Side-chain edits to a nanobody against an iron-sulfur cluster biosynthesis protein

The target was an iron-sulfur cluster biosynthesis family protein from Bacillales, possibly a single domain of it. The site covered several strands and their neighboring loops, with a mix of hydrophobic, polar and charged side chains. All structures and binding outcomes here were computed, and none was measured.

Target sequence: MELTEIKSLESFISENVEVSILDEDGDDKAPFVKKEIIKAELCPDGTHLRIYFDRLQFFAVPLTAEVAISDDIWSAFDQQAGLTYVVKKGSGHSG

Starting nanobody (VHH, 121 residues): QVQLVESGGALVQPGGSLRLSCAASGFEGIIILSRWYRQAPGKEREWVAGISSLGDFTSYEDSVKGRFTISRDDARNTVYLQMNSLKPEDTAVYYCAKLVRDDDGERARYWGQGTQVTVSS

Here is the predicted structure of the unmutated complex.
Amino acid sequence: MELTEIKSLESFISENVEVSILDEDGDDKAPFVKKEIIKAELCPDGTHLRIYFDRLQFFAVPLTAEVAISDDIWSAFDQQAGLTYVVKKGSGHSG
Amino acid sequence: QVQLVESGGALVQPGGSLRLSCAASGFEGIIILSRWYRQAPGKEREWVAGISSLGDFTSYEDSVKGRFTISRDDARNTVYLQMNSLKPEDTAVYYCAKLVRDDDGERARYWGQGTQVTVSS
Repeated sequence: MELTEIKSLESFISENVEVSILDEDGDDKAPFVKKEIIKAELCPDGTHLRIYFDRLQFFAVPLTAEVAISDDIWSAFDQQAGLTYVVKKGSGHSG
Repeated sequence: QVQLVESGGALVQPGGSLRLSCAASGFEGIIILSRWYRQAPGKEREWVAGISSLGDFTSYEDSVKGRFTISRDDARNTVYLQMNSLKPEDTAVYYCAKLVRDDDGERARYWGQGTQVTVSS
């Protein structure tokens, strides 16, 4: 995971986002959950990026994960665990 | 052998509460994710709630949010689903699934056999 990929999360901080952890089985239809990202930082041993939603809940994304970035979506694929961490910018649009 | 055993399913009136348990045994490695699914007769299985083992990230299907709470007890390798304000629409077989990764990096998903929840007046 490159520093620029970590820094790309800065545009998501303090934004309303929708997040999920998806697994590779394809039958896993985990919903996207509305959150706000408070901060993102490396864990103490430098092996994971922690993306905090509150003081208790965070994504722990291994730095070996493959990151894909677009204007509205940050995602990381952990190949060893078969998990994709997804962060999507939410619109303020009423639905 | 790895076993996931669900328990706690019952017949209950609308507005009632149940607590489901899913105990895991016989595995080597760590549990990465625990999730609850449900399937009503003639319908596709649907995702209900999930909890990650790192960061305690919880998530819920919109129809159960605010009524259901997932939690875990790591000492017993057990996850729970507290179901409050039950509705007839919650009637289903509830399945627990766990994603486990061993020390060699191999991963497997395990399923329980299911526990029946029936909400009927």

Numbering is sequential along each chain and follows no antibody scheme. In the starting model, the binder's CDR2 lay against target strand residues Phe58 to Ala60, while CDR3 reached the loops around target Glu24 and Gln80. Binder Arg35 in CDR1 and the framework residues Tyr37 and Trp47 converged on target Asp28.

The first candidate grafted Asp56Phe onto the starting design, which greatly improved its predicted grip on the target. The CDR2 aspartate had only grazed target Gln57. Phenylalanine lay against target Leu56, Gln57 and Phe58, and its backbone hydrogen bonded to that of Phe58. Binder Gly55 gave up its own bond to that backbone, and binder Leu54 lost its packing with target Ala60. A broad ring probably covered this surface better than a small carboxylate, which is costly to remove from water. The edit was carried forward.

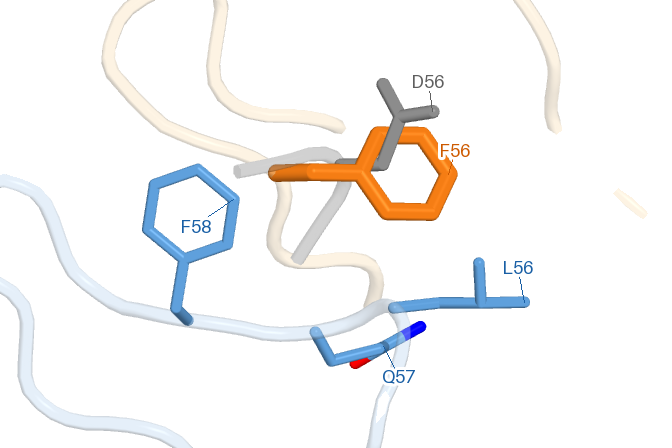
Asp56Phe beside target Leu56, Gln57 and Phe58, with the old side chain in gray, the new one in orange and target residues in blue. Throughout, dashed lines are the polar contacts of just the one model drawn; the discussion ignores those that don't recur across predictions.

The predicted effect of Thr58Gln on binding was detrimental. This CDR2 threonine had hydrogen bonded to target Gln57. Glutamine kept such a bond and added a backbone bond and packing with the same residue, while binder Arg35 gained a salt bridge to target Asp23. These contacts did not explain the decline, and threonine stayed.

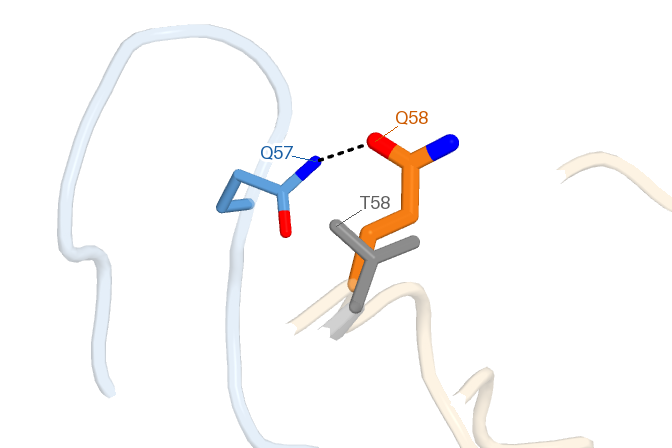
Thr58Gln beside target Gln57.

Relative to the best design so far, Arg107His was predicted to be strongly detrimental to binding. In CDR3, Arg107 had formed a salt bridge with target Asp25 and a hydrogen bond to the backbone of Gln79. Histidine still rested on target Ala81 and Gly82 and bonded to the backbones of Gln80 and Ala81, but it made no salt bridge. Binder Arg109 picked up target Asp25, yet that apparently could not make up for a shorter, mostly neutral side chain at 107. The edit was dropped.

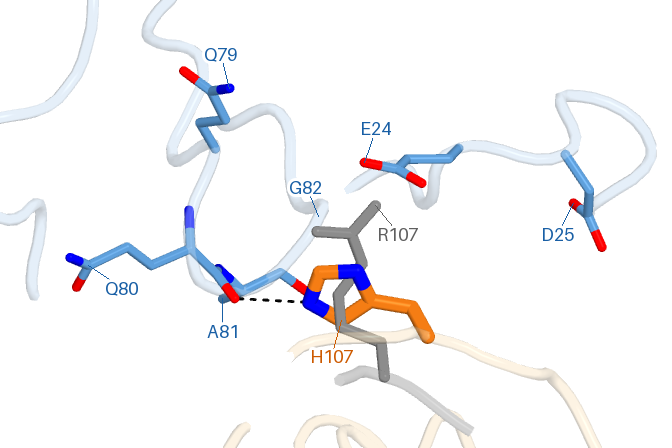
Arg107His with target Glu24, Asp25 and Gln79 to Gly82.

Grafting Leu99Arg onto the best design so far improved its modelled grip. The CDR3 leucine had sat at the fringe of target Asp23, Ala81 and Leu83. Arginine formed salt bridges with target Asp23, Glu24 and Asp25, bonded to the backbone of Ala81, and packed against Ala81 and Leu83. It seemed to suit both sides of this spot, offering a charged tip to the acids and an aliphatic stem to the hydrophobic residues. Although binder Arg107 and Arg109 each lost a salt bridge, Arg35 gained one. The edit was kept.

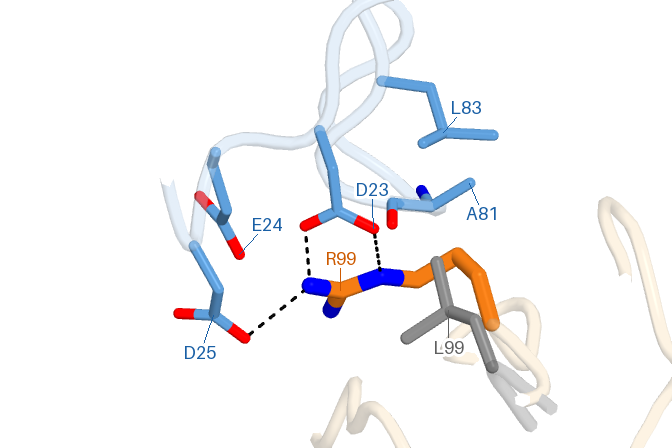
Leu99Arg with target Asp23, Glu24, Asp25, Ala81 and Leu83.

The computed effect of Arg101Tyr/Arg109Tyr was severely detrimental. These CDR3 arginines had paired with target Asp78 and Asp27, respectively, and Arg101 had also leaned on target Gln80. The candidate could not be placed reliably on the target, so its new contacts were unknown. Losing two positive charges beside an acidic surface was a plausible cause, but neither edit could be blamed individually. Both arginines stayed.

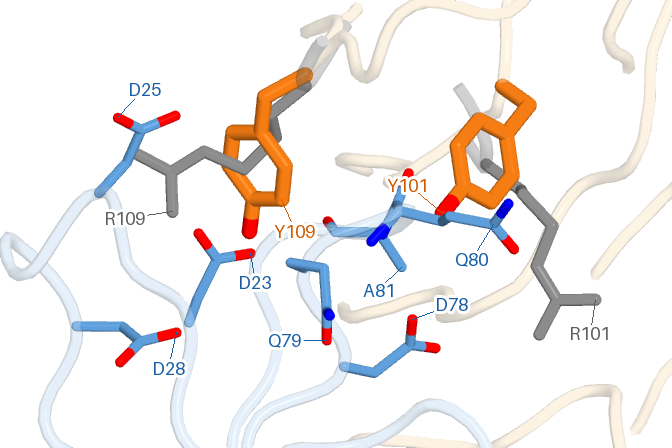
Arg101Tyr/Arg109Tyr laid onto the earlier design's pose, near target Asp23, Asp25, Asp28 and Asp78 to Ala81.

Phe57His was expected to weaken binding relative to the best design so far. In CDR2, Phe57 had nestled among target Val19, Ile21, Val33, Phe53 and Phe59, whereas histidine held on to Phe59 alone. Elsewhere, binder Arg109 replaced Arg35 at target Asp23. The smaller, more polar ring probably filled this hydrophobic patch less well, and it was not kept.

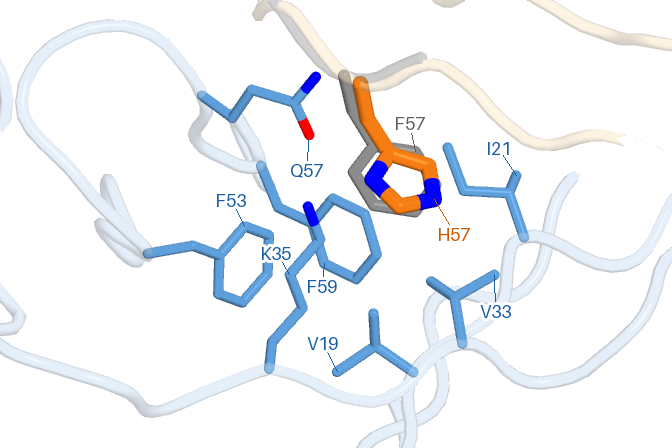
Phe57His among target Val19, Ile21, Val33, Phe53 and Phe59.

Putting Phe57Asn into the best design so far greatly loosened its predicted grip. No dependable bound arrangement emerged, leaving no new contacts to compare. Asparagine is small and polar and has no ring, so it presumably offered the same hydrophobic patch even less than histidine had. Phenylalanine stayed.

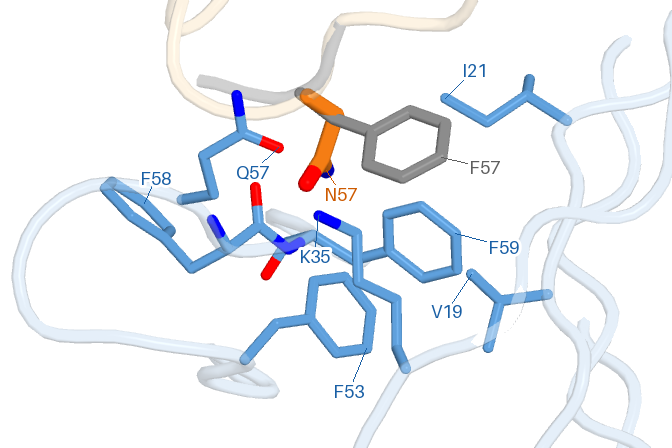
Phe57Asn laid onto the earlier design's pose, near target Val19, Ile21, Phe53 and Phe59.

The modelled effect of Gly55Ala on binding was unfavorable. The CDR2 glycine had only skimmed target Phe58 and Ala60, and alanine packed against both, so the contacts alone did not account for the result. Glycine may have allowed a backbone shape or a close approach that a methyl group hindered. The edit was discarded.

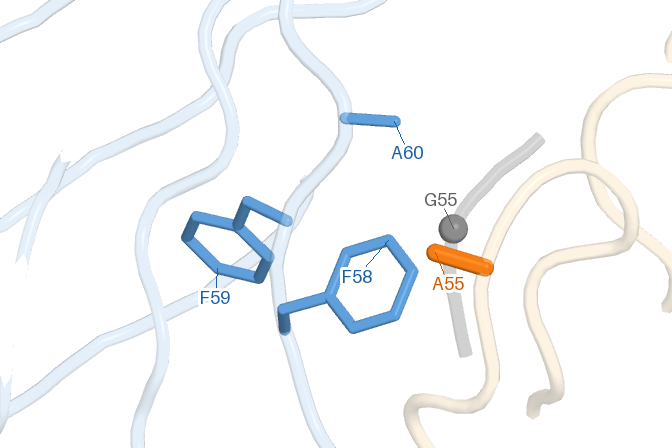
Gly55Ala beside target Phe58, Phe59 and Ala60.

Phe56His/Arg109His was predicted to bind far worse than the best design so far. Binder His56 preserved the backbone bond to target Phe58 and packed against that residue instead of Gln57. Binder His109 lost the arginine's salt bridge to target Asp27 and hardly reached Asp25 or Asp27. Some packing by binder Arg35, Phe57 and Arg99 also disappeared. Both the lost charge and the more polar ring at 56 could have contributed, and neither edit was kept.

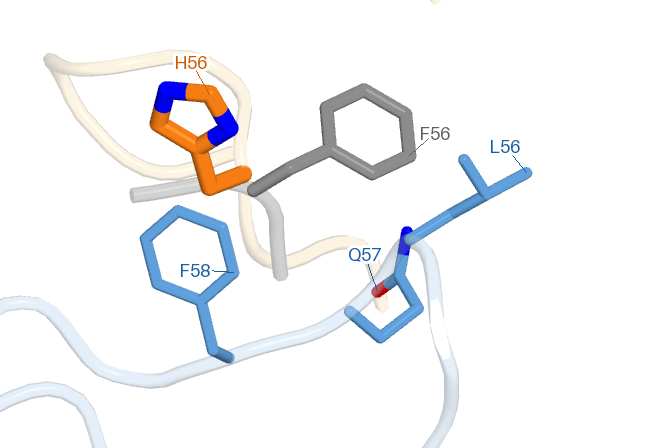
Phe56His beside target Leu56, Gln57 and Phe58.

Grafting Phe56Thr onto the best design so far loosened its computed grip. Threonine retained the backbone pairing with target Phe58, added another hydrogen bond to that backbone and packed against the residue. However, it no longer covered target Gln57, and binder Phe57 lost touch with target Val33. Together with the starting aspartate, this suggested that a large nonpolar face was worth more here than a small polar group. Phe56 remained.

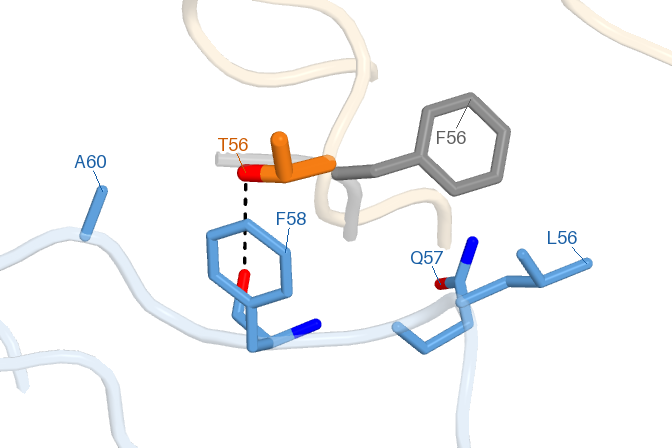
Phe56Thr with target Leu56, Gln57, Phe58 and Ala60.

The effect of Arg109Asp on predicted binding was strongly detrimental. Arginine had made a salt bridge to target Asp27, and with aspartate the model found no trustworthy placement for the nanobody. The edit would have put a negative charge near target Asp23, Asp25, Asp27 and Asp28, making repulsion a likely explanation. It was dropped.

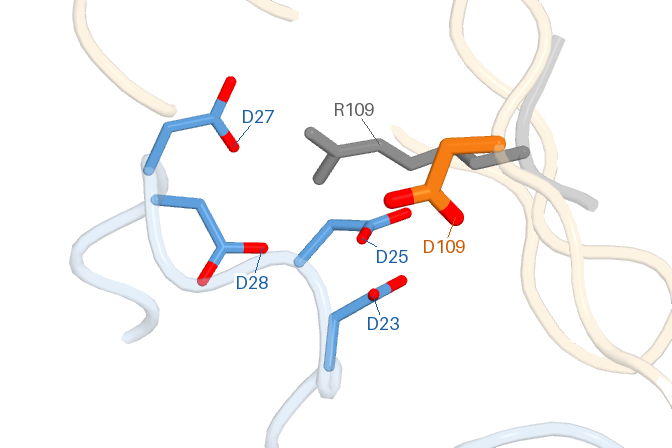
Arg109Asp laid onto the earlier design's pose, near target Asp23, Asp25, Asp27 and Asp28.

Relative to the best design so far, Leu54Trp/Glu106Arg was predicted to be beneficial for binding. In CDR2, Leu54 had made only glancing contact with target His48 and Ala60, while tryptophan settled against His48 and Pro62. Position 106 in CDR3 had no lasting target contact with either side chain. Binder Arg101 also gained packing with target Asp78, and binder Arg35 let go of target Asp23. The large indole offered the visible explanation, but the charge reversal could have helped at a distance against this acidic target. Both edits were carried forward.

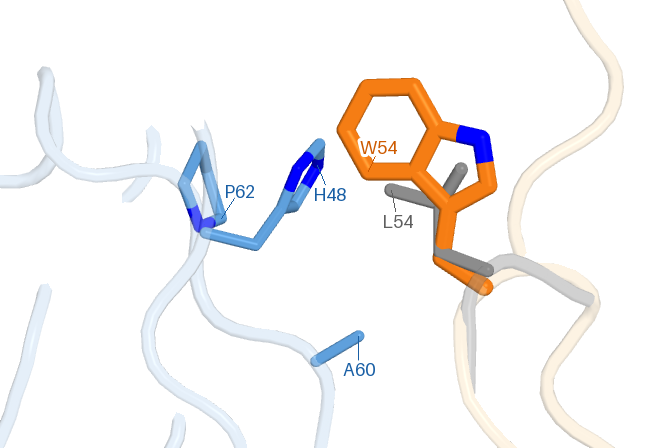
Leu54Trp with target His48, Ala60 and Pro62.

Adding Val100Ile/Arg107Ser to the best design so far sharply loosened its modelled grip. In CDR3, Val100 had just brushed target Gln80, and isoleucine found no consistent partner. Binder Arg107 had stretched along target Gln79 to Gly82 and made a salt bridge with Glu24. Serine bonded to the backbones of target Gln80 and Ala81 but lost the salt bridge and much of the packing. That made serine the likelier culprit, though this pair alone could not establish it. Neither edit was kept.

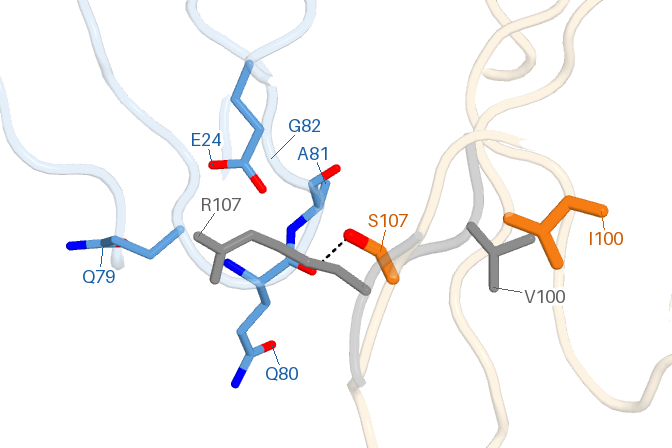
Val100Ile/Arg107Ser with target Glu24 and Gln79 to Gly82.

The computed effect of Trp54Gly on binding was detrimental. Packing against target His48 and Pro62 vanished, and glycine made no stable contact in its place. Since binder Arg106 was still present, this supported a contribution from the tryptophan itself, although added loop flexibility from glycine might also have mattered. Trp54 stayed.

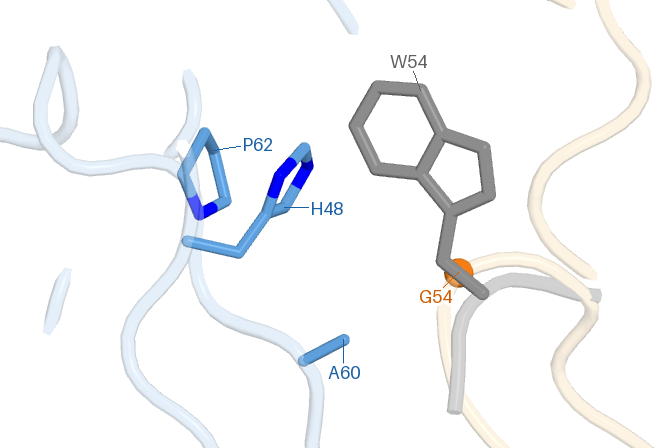
Trp54Gly with target His48, Ala60 and Pro62.

Arg107Ser on its own was expected to be highly detrimental relative to the best design so far. Serine touched only target Ala81, through packing and a bond to its backbone, and the salt bridge to target Glu24 was gone. Binder Leu33, Trp54 and Arg99 lost contacts too. Serine was therefore enough for a large predicted loss without Val100Ile. As with histidine, local hydrogen bonds apparently could not replace arginine's reach and charge, and the edit was dropped.

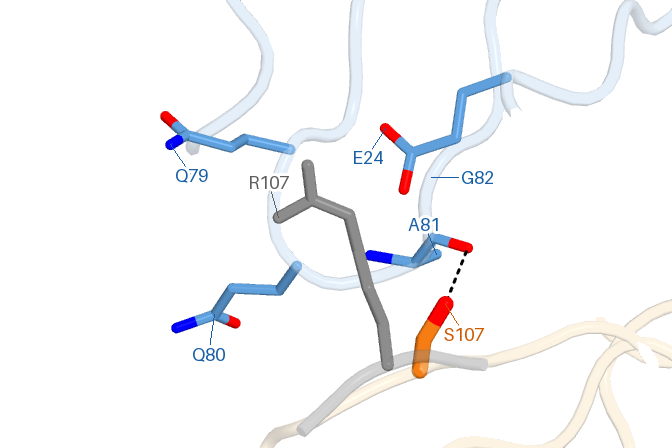
Arg107Ser with target Glu24 and Gln79 to Gly82.

Grafting Phe57Ile onto the best design so far greatly weakened its predicted hold. Isoleucine still met target Phe53 and Phe59 but no longer packed against Val19, Ile21 or Val33. Binder Arg35 also lost its salt bridge to target Asp28, and binder Tyr37 its hydrogen bond. Read alongside histidine and asparagine, this suggested that the patch needed the size and flat shape of phenylalanine as well as its hydrophobicity. Phe57 was retained.

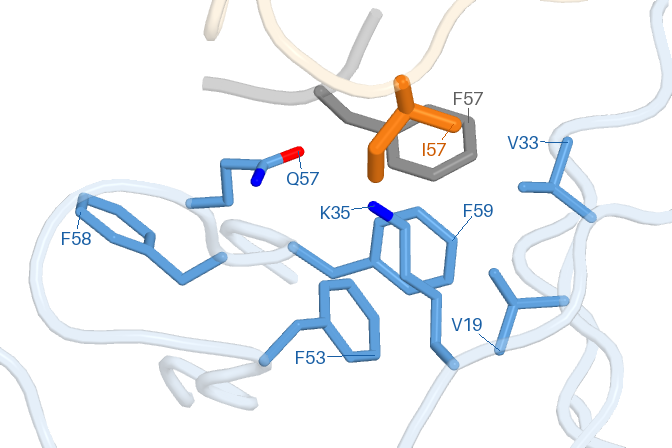
Phe57Ile among target Val19, Val33, Phe53 and Phe59.

The best design overall was Leu54Trp/Asp56Phe/Leu99Arg/Glu106Arg. It was predicted to bind far better than the start, and its interface was modelled with confidence.

Final sequence: QVQLVESGGALVQPGGSLRLSCAASGFEGIIILSRWYRQAPGKEREWVAGISSWGFFTSYEDSVKGRFTISRDDARNTVYLQMNSLKPEDTAVYYCAKRVRDDDGRRARYWGQGTQVTVSS

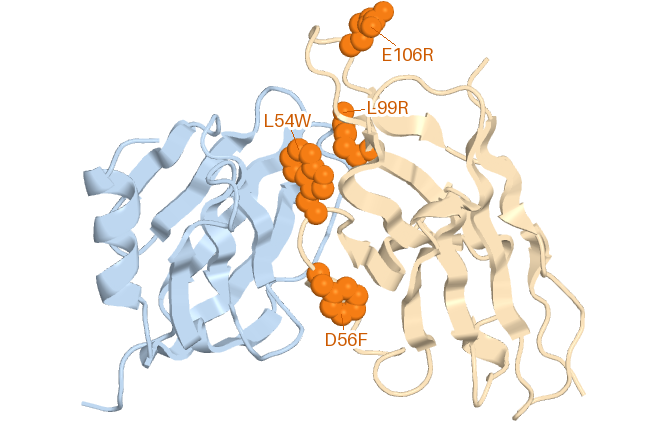
The whole final complex, with the target in pale blue, the binder in pale orange and the side chains that differ from the start as orange spheres.

The predictions favored a binder with an aromatic CDR2 and an arginine-rich CDR3. In CDR2, that meant Phe57 in the hydrophobic patch around target Ile21 and Phe59, Phe56 over target Leu56 and Gln57, and Trp54 against target His48 and Pro62, with binder Gly55 and Thr58 left small. In CDR3, it meant long, positive side chains: Arg99 at target Asp23 to Asp25, Arg107 between target Glu24 and the Gln80 loop, and Arg109 at target Asp25 and Asp27. Binder Arg101 paired with target Asp78 and binder Arg106 had no direct partner, but neither was tested alone. Binder Arg35, Tyr37 and Trp47 held target Asp28 and were never edited.

The predictions disfavored shortening or neutralizing the contacting arginines, placing an acid at binder position 109, and trading the CDR2 aromatics for smaller or more polar residues. They also disfavored the larger side chains tried at binder positions 55 and 58, even though those added contacts.